Mutating a nanobody against a FlgD/Vpr Ig-like domain

The target was a FlgD/Vpr Ig-like domain-containing protein from an unclassified member of the Elusimicrobiota, and the sequence used may be one domain of it. Every structure and outcome described here was computed rather than measured.

Target sequence: MNKNTVHFVVCLFSIIASSYSFAEVAGALPKSPETLSRYSFYKAAERFSLTSVRPKIFCPDEADESVAKVCFTIDNPNFSEVSSTIYDINGNVVKVSLTEEGTELFSWDGRDSDNNVVSSGVYIYQLEADGKVVNGTVVVAR

Starting nanobody: QVQLQESGGGLVQAGGSLRLSCAASGNLALLRVVGWYRQAPGKEREFVAAINSDGLTKYADSVKGRFTISRDNAKNTVYLQMNSLKPEDTAVYYCASNGLEYWGQGTQVTVSS

Predicted structure:
């Protein structure tokens, strides 16, 4: 395999960490009439969702792109337009319209709207589509 | 673990056609979205086309009207029909799903002028 030709953004990190997000994963497949009713609600809500954020701590100053960007993997089966924003911990907008890598992948390189690398710290991401908002935190380490 | 395998690439003259295949080693129906991406030397990967489990499609503007994505669940395969090829379509083409979580090894497409 040719590992050294990678100039494209490779968001294949912390596969191990995928098991840590089980709390937000839709639960086991329904087995009962009551569970099937709740499954109907989950199915409707599954149109847009966030499936992973990797790495949760990233280092924009590093040359290795695997740690220099954070990648957001989503389920977007209806190909909805996705709004994306980064806020600092005080709620100020840092960046809008994160890099779209495809219909189901976004990335942030830790730069603000002026293309300056932000300070080390905790930042809040927000993605929105189909009337559903998902958010959480990522850490920039310089 | 689902594996994806691309095939169908090759050398073709401008104006020509190729059909790429993306065969899944697991059940393709488990992949709600499958997409084609491409990367030319010295460039970042770019989105080409995607298809969902219901047959809804989306295309990059640069290929709209020339490329057609389709899926055949019986053959467990997604296809990219590429017509009216241009030299700028030269790239390694990858099929992938779920934000590149499932990723093929790529197939080279070269379009000579």
């Amino acid at each position: 395999m040719n590992k050294n030709t990678v100039h494209f953004v490779v968001c294949l990190f912390s596969i191990i960490a995928s098991s840590y997000s089980f709390a937000e994963v839709a639960g086991a497949l329904p087995k009962s009439p009551e569970t099937l009713s709740r499954y109907s609600f989950y199915k409707a809500a599954e149109r847009f969702s966030l499936t992973s954020v990797r790495p949760k701590i990233f280092c924009p100053d590093e040359a290795d792109e695997s740690v220099a960007k954070v990648c957001f993997t989503i389920d977007n089966p209806n190909f909805s337009e996705v709004s994306s924003t980064i806020y600092d911990i005080n709620g100020n907008v840092v960046k809008v319209s994160l890099t779209e890598e495809g219909t189901e992948l976004f990335s942030w390189d830790g730069r603000d709207s002026d293309n300056n690398v932000v300070s080390s710290g905790v930042y809040i991401y927000q993605l929105e589509a189909d009337g559903k908002v998902v958010n959480g935190t990522v850490v920039v380490a310089r | 673990q689902v594996q994806l395998q691309e095939s169908g690439g090759g050398l073709v003259q401008a104006g020509g056609s190729l059909r790429l295949s993306c065969a899944a080693s697991g059940n393709l129906a488990l992949l709600r979205v499958v997409g084609w991406y491409r990367q030319a030397p010295g460039k970042e990967r770019e989105f080409v086309a995607a298809i969902n489990s219901d047959g809804l499609t989306k295309y990059a503007d640069s290929v709209k009207g020339r490329f057609t994505i389709s899926r055949d669940n019986a053959k467990n395969t997604v296809y990219l029909q590429m017509n009216s090829l241009k030299p700028e379509d030269t790239a390694v083409y990858y099929c992938a799903s779920n934000g590149l979580e499932y990723w093929g090894q790529g197939t080279q497409v070269t379009v000579s002028s």

The site centered on two target segments, T73 to F79 and E101 to L105, each part strand and part loop. The nanobody met it with its three binding loops (CDR1 to CDR3) and part of its framework. Residues are numbered sequentially along each chain, without an antibody numbering scheme. Each step tested one binder mutation against the baseline, the best design up to that point.

The first step was N52F in CDR2, where the asparagine hydrogen-bonded to the backbone of target P77 and lay against target F79. When this mutation was put into the binder, predicted affinity fell sharply. No reliable pose emerged. Phenylalanine cannot make that hydrogen bond, and its ring was probably too large for the space.

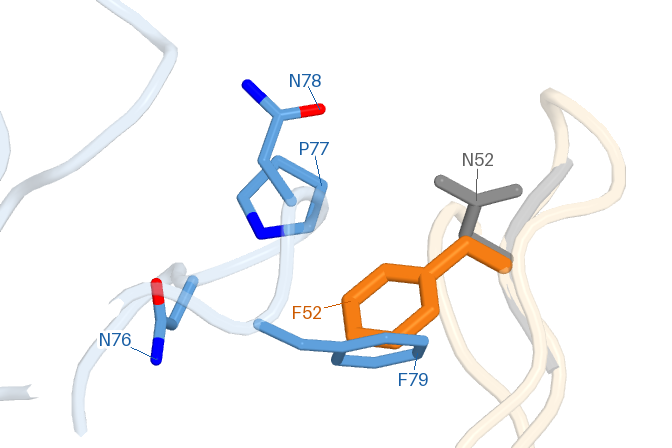
N52F overlaid on the earlier pose by target N76 to F79, with the old side chain gray, the new one orange and target residues blue. Only one of the repeated predictions is pictured each time, with dashes for its possible hydrogen bonds; the text follows the consensus of the predictions, so the two can differ.

G99N added a side chain to a CDR3 glycine that only grazed target T73, E104 and L105. When introduced, it had essentially no effect on predicted binding. The asparagine brushed target I15 and E104, while binder R32 lost its packing against target D75. The mutation was not kept.

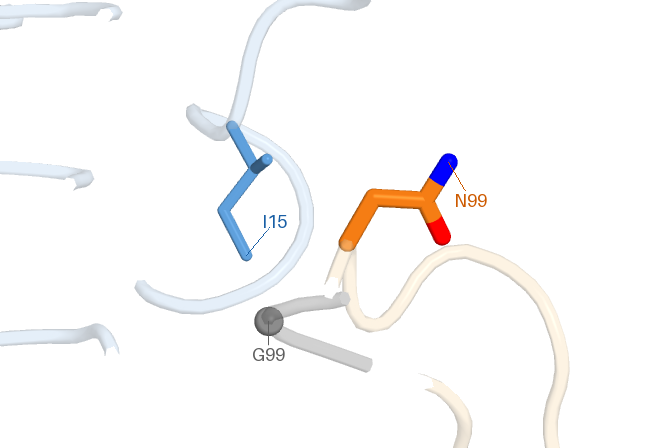
G99N near target I15, with the old binder overlaid on the new pose.

G99W placed a much larger residue at the same lightly touching position. Where it was made, predicted affinity was about preserved. The tryptophan only skimmed target D75, and the pose shifted. Binder N98 gained packing with target E104, but binder R32 and L100 lost theirs with target D75 and L105. Gains and losses may have canceled, and glycine stayed.

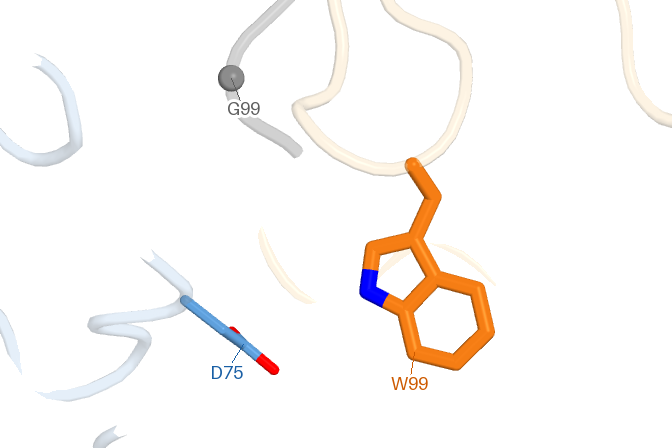
G99W near target D75, with the old binder overlaid on the new pose.

L56D replaced a CDR2 leucine that rested against target N78 and F79. On evaluation, this binder was predicted to bind more strongly, and it became the baseline. The aspartate still lay against F79. In a shifted pose, binder L100 reached target T73, while binder R32 lost its packing with target D75 but kept their salt bridge. A short polar residue may have suited this loop edge, although no charged partner appeared to explain the gain.

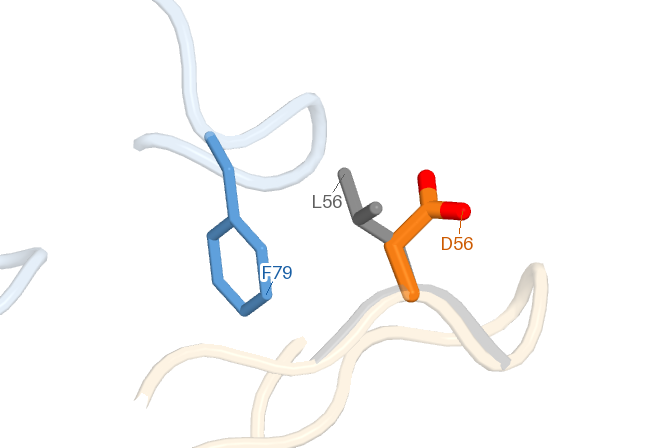
L56D beside target F79, with the old binder overlaid on the new pose.

S53D changed a CDR2 serine in faint contact with target K43. Upon this mutation, the complex was predicted to form about as readily. The aspartate made a salt bridge with target R47, but the pose moved and binder L100 left target T73. Salt bridges often return little, because both charges must give up water. Serine was retained.

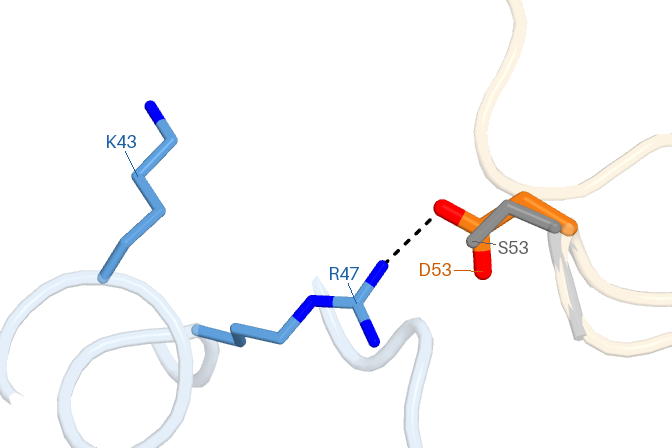
S53D with target K43 and R47.

A50L enlarged a CDR2 alanine that sat against target F79. For predicted binding, it was strongly detrimental and was discarded. The complex could not be modeled with confidence. The alanine's methyl group probably filled the available room, so that leucine crowded the target's ring.

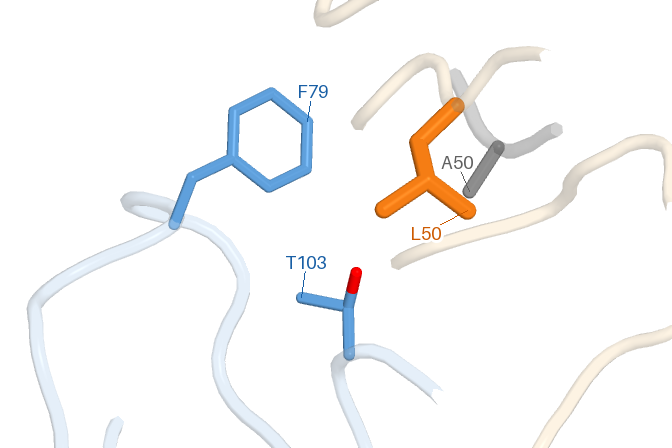
A50L with target F79 and T103.

R32I replaced the CDR1 arginine that formed a salt bridge with target D75 and leaned on target P77. With isoleucine in the binder, predicted affinity dropped steeply, and the arginine stayed. No dependable pose was found. Arginine offers both a charged tip and a long stem for packing, whereas the short, uncharged isoleucine presumably left D75 without a partner.

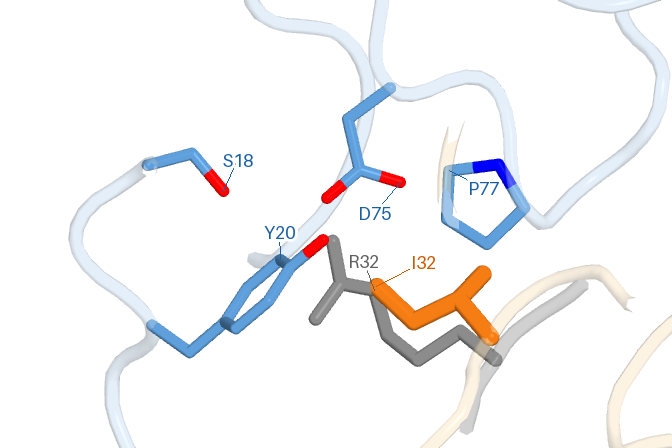
R32I overlaid on the earlier pose by target S18, Y20, D75 and P77.

D56R reversed the charge of the aspartate lying against target F79. Once introduced, it impaired predicted binding and was dropped. The arginine kept the F79 contact and added a hydrogen bond to the backbone of target N78. However, the pose shifted, and binder E44, G99 and L100 lost contacts with target E65, E104 and T73, respectively. The local gain apparently cost more elsewhere.

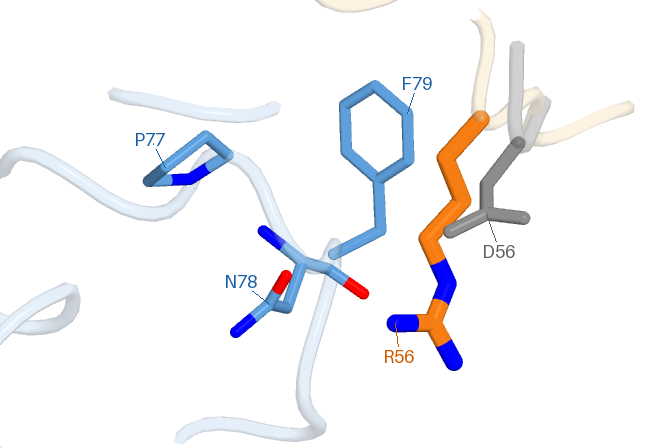
D56R with target P77, N78 and F79.

N98P altered a CDR3 asparagine that made only slight contact with target E104. Where it was made, predicted affinity climbed substantially, giving a new baseline that also carried L56D. The proline nestled against target E104 and L105, and the pose shifted. Binder E101 gained contact with target T51 and a salt bridge with target R54, and binder W103 settled against target L105, although binder L100 left target T73. Proline restricts the backbone, so it may have held CDR3 in a shape that presented several residues at once.

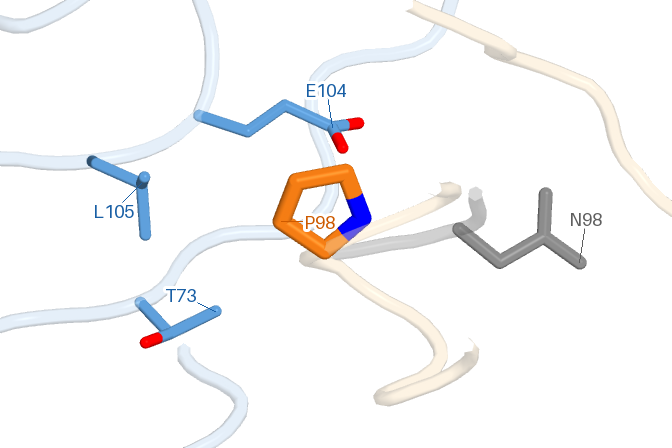
N98P by target T73, E104 and L105, with the old binder overlaid on the new pose.

I51L exchanged a CDR2 isoleucine that only grazed target F79 for its isomer. The resulting binder was predicted to bind far more weakly than the baseline and was set aside. Leucine grazed F79 too, but the pose moved. Binder F47 parted from target E101, and the new links from binder E101 and W103 to target R54 and L105 were lost. The isoleucine probably supported the nanobody's own structure, which would explain such distant effects.

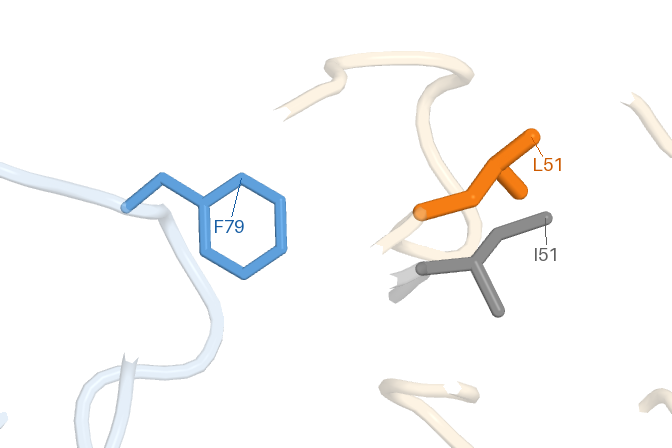
I51L near target F79.

N52H revisited the asparagine that bonded to the backbone of target P77 and touched target F79. Upon this mutation, the complex was predicted to form much less readily, so it was not kept. No trustworthy pose resulted. Histidine can donate a hydrogen bond, but its ring probably could not do so from the same place.

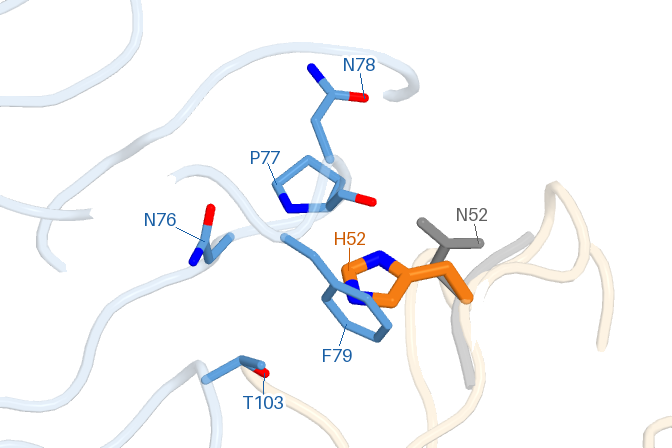
N52H overlaid on the earlier pose by target N76 to F79 and T103.

D56A trimmed the aspartate resting against target F79 to a methyl group. For predicted binding, this was highly detrimental, and aspartate remained. The alanine scarcely reached F79, and the pose shifted. Position 56 seemed to need enough side chain to meet the ring, though the results with leucine and arginine suggested that contact alone was insufficient.

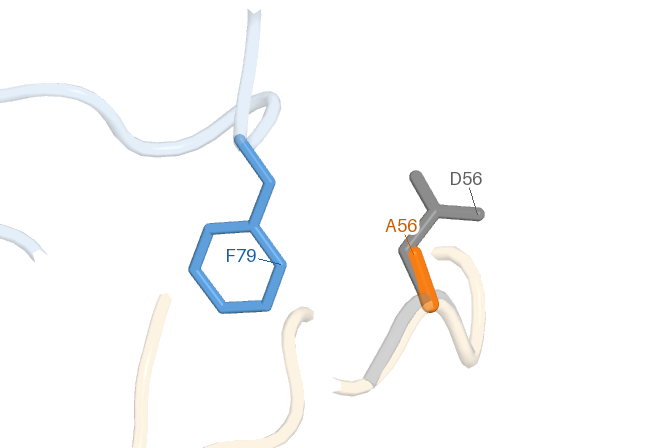
D56A near target F79, with the old binder overlaid on the new pose.

N52S put a smaller polar residue in place of the asparagine that engaged target P77 and F79. With serine in the binder, predicted affinity fell a long way, and the baseline stood. Again no reliable pose emerged. Since larger and smaller replacements alike had failed, the position probably required the particular reach and geometry of the asparagine amide.

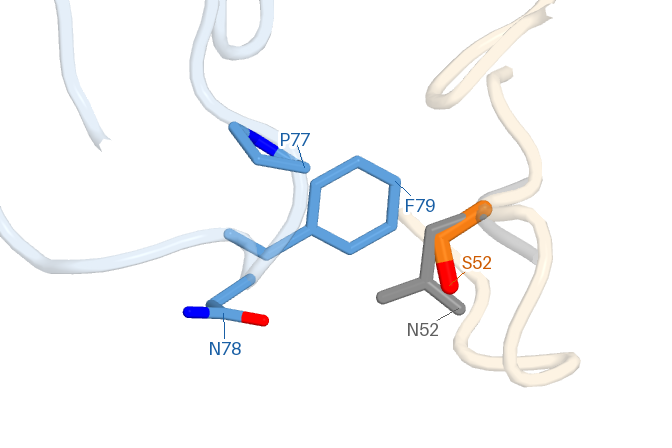
N52S overlaid on the earlier pose by target P77, N78 and F79.

L100N changed a CDR3 leucine that by now only brushed target D75. When introduced, it left predicted binding about the same and was not adopted. The asparagine made no consistent contact with the target, and binder E44 lost a salt bridge with target K69. The leucine's hydrophobic surface had apparently been contributing little.

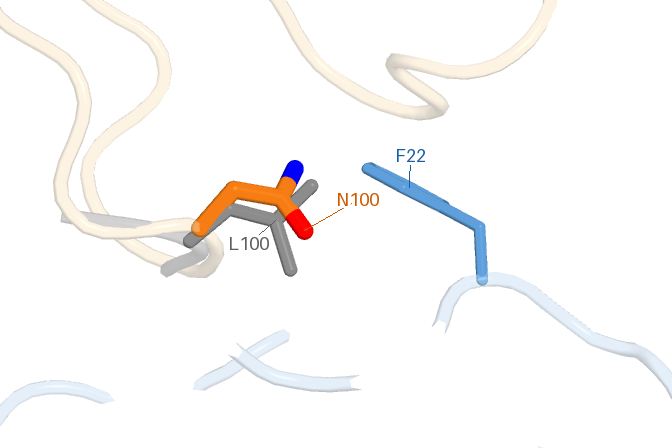
L100N with target F22, the old binder overlaid on the new pose.

L100V shortened the same leucine at the fringe of target D75. Where it was made, predicted affinity declined severely, and it was rejected. The complex could not be placed with confidence. Lost contact hardly explained this, given the result with asparagine. Valine branches next to the backbone and may instead have disturbed the shape of CDR3.

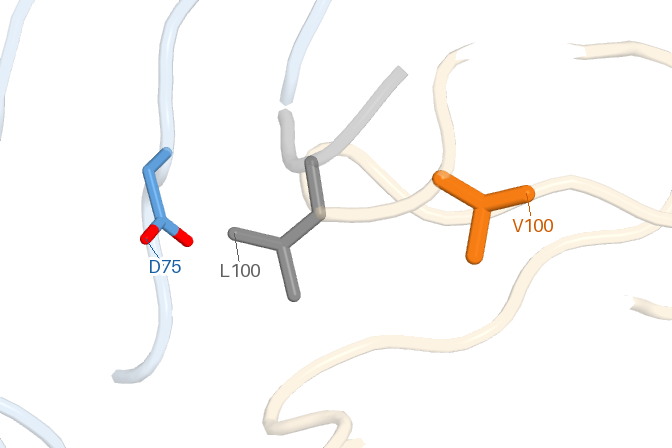
L100V overlaid on the earlier pose by target D75.

L100Q gave that position, with its marginal contact to target D75, a longer polar side chain. This binder was predicted to bind more strongly and became the baseline. Glutamine also only brushed D75, so the contacts did not account for the gain. A flexible amide without valine's early branch may have suited a spot near an acidic residue.

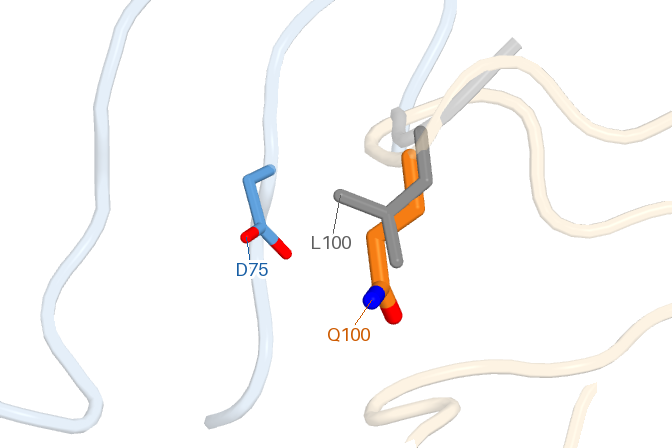
L100Q near target D75, with the old binder overlaid on the new pose.

T57E added a charge at a CDR2 threonine that lightly touched target F79. Upon this mutation, the complex was predicted to form about as readily. The glutamate touched F79 just as lightly, suggesting a peripheral position, and threonine was kept.

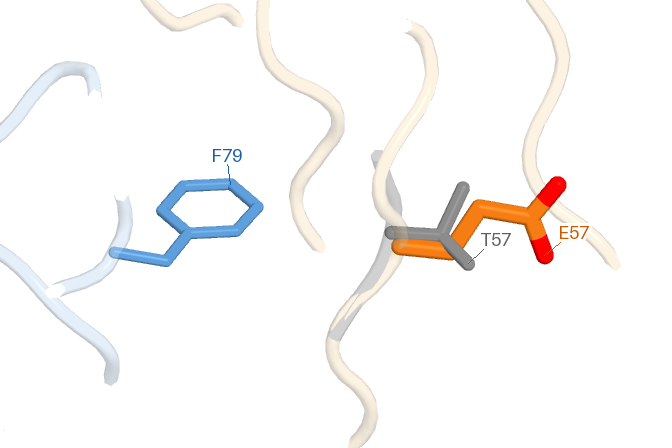
T57E near target F79.

The best design overall carried L56D, N98P and L100Q. It was predicted to bind far better than the starting nanobody, with a confidently modeled interface.

Final nanobody: QVQLQESGGGLVQAGGSLRLSCAASGNLALLRVVGWYRQAPGKEREFVAAINSDGDTKYADSVKGRFTISRDNAKNTVYLQMNSLKPEDTAVYYCASPGQEYWGQGTQVTVSS

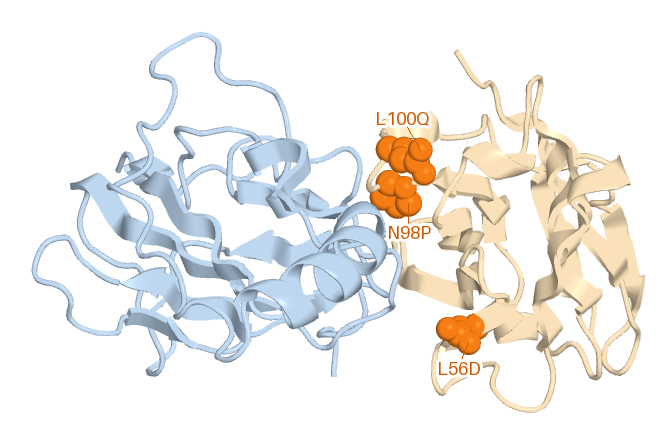
The final complex, with the target pale blue, the binder pale orange and the side chains that differ from the start as orange spheres.

For this target, the predictions favored a close fit around its F79, formed by binder V33, A50, N52, D56 and K58. They called for a small residue at 50, asparagine at 52 to bond with the backbone of target P77, and aspartate at 56, with isoleucine alongside at 51. Arginine at 32 paired with target D75. In CDR3, they favored proline at 98 against target E104 and L105, and glutamine at 100. Binder E101 paired with target R54, while framework Y37, F47 and W103 covered the target segment from E101 to L105, although these positions were never mutated.

The predictions argued against bulk at 50, loss of the arginine at 32, leucine at 51, either larger or smaller residues at 52, alanine or arginine at 56, and valine at 100. Extra charge at 53 or 57 and larger residues at 99 brought no predicted benefit.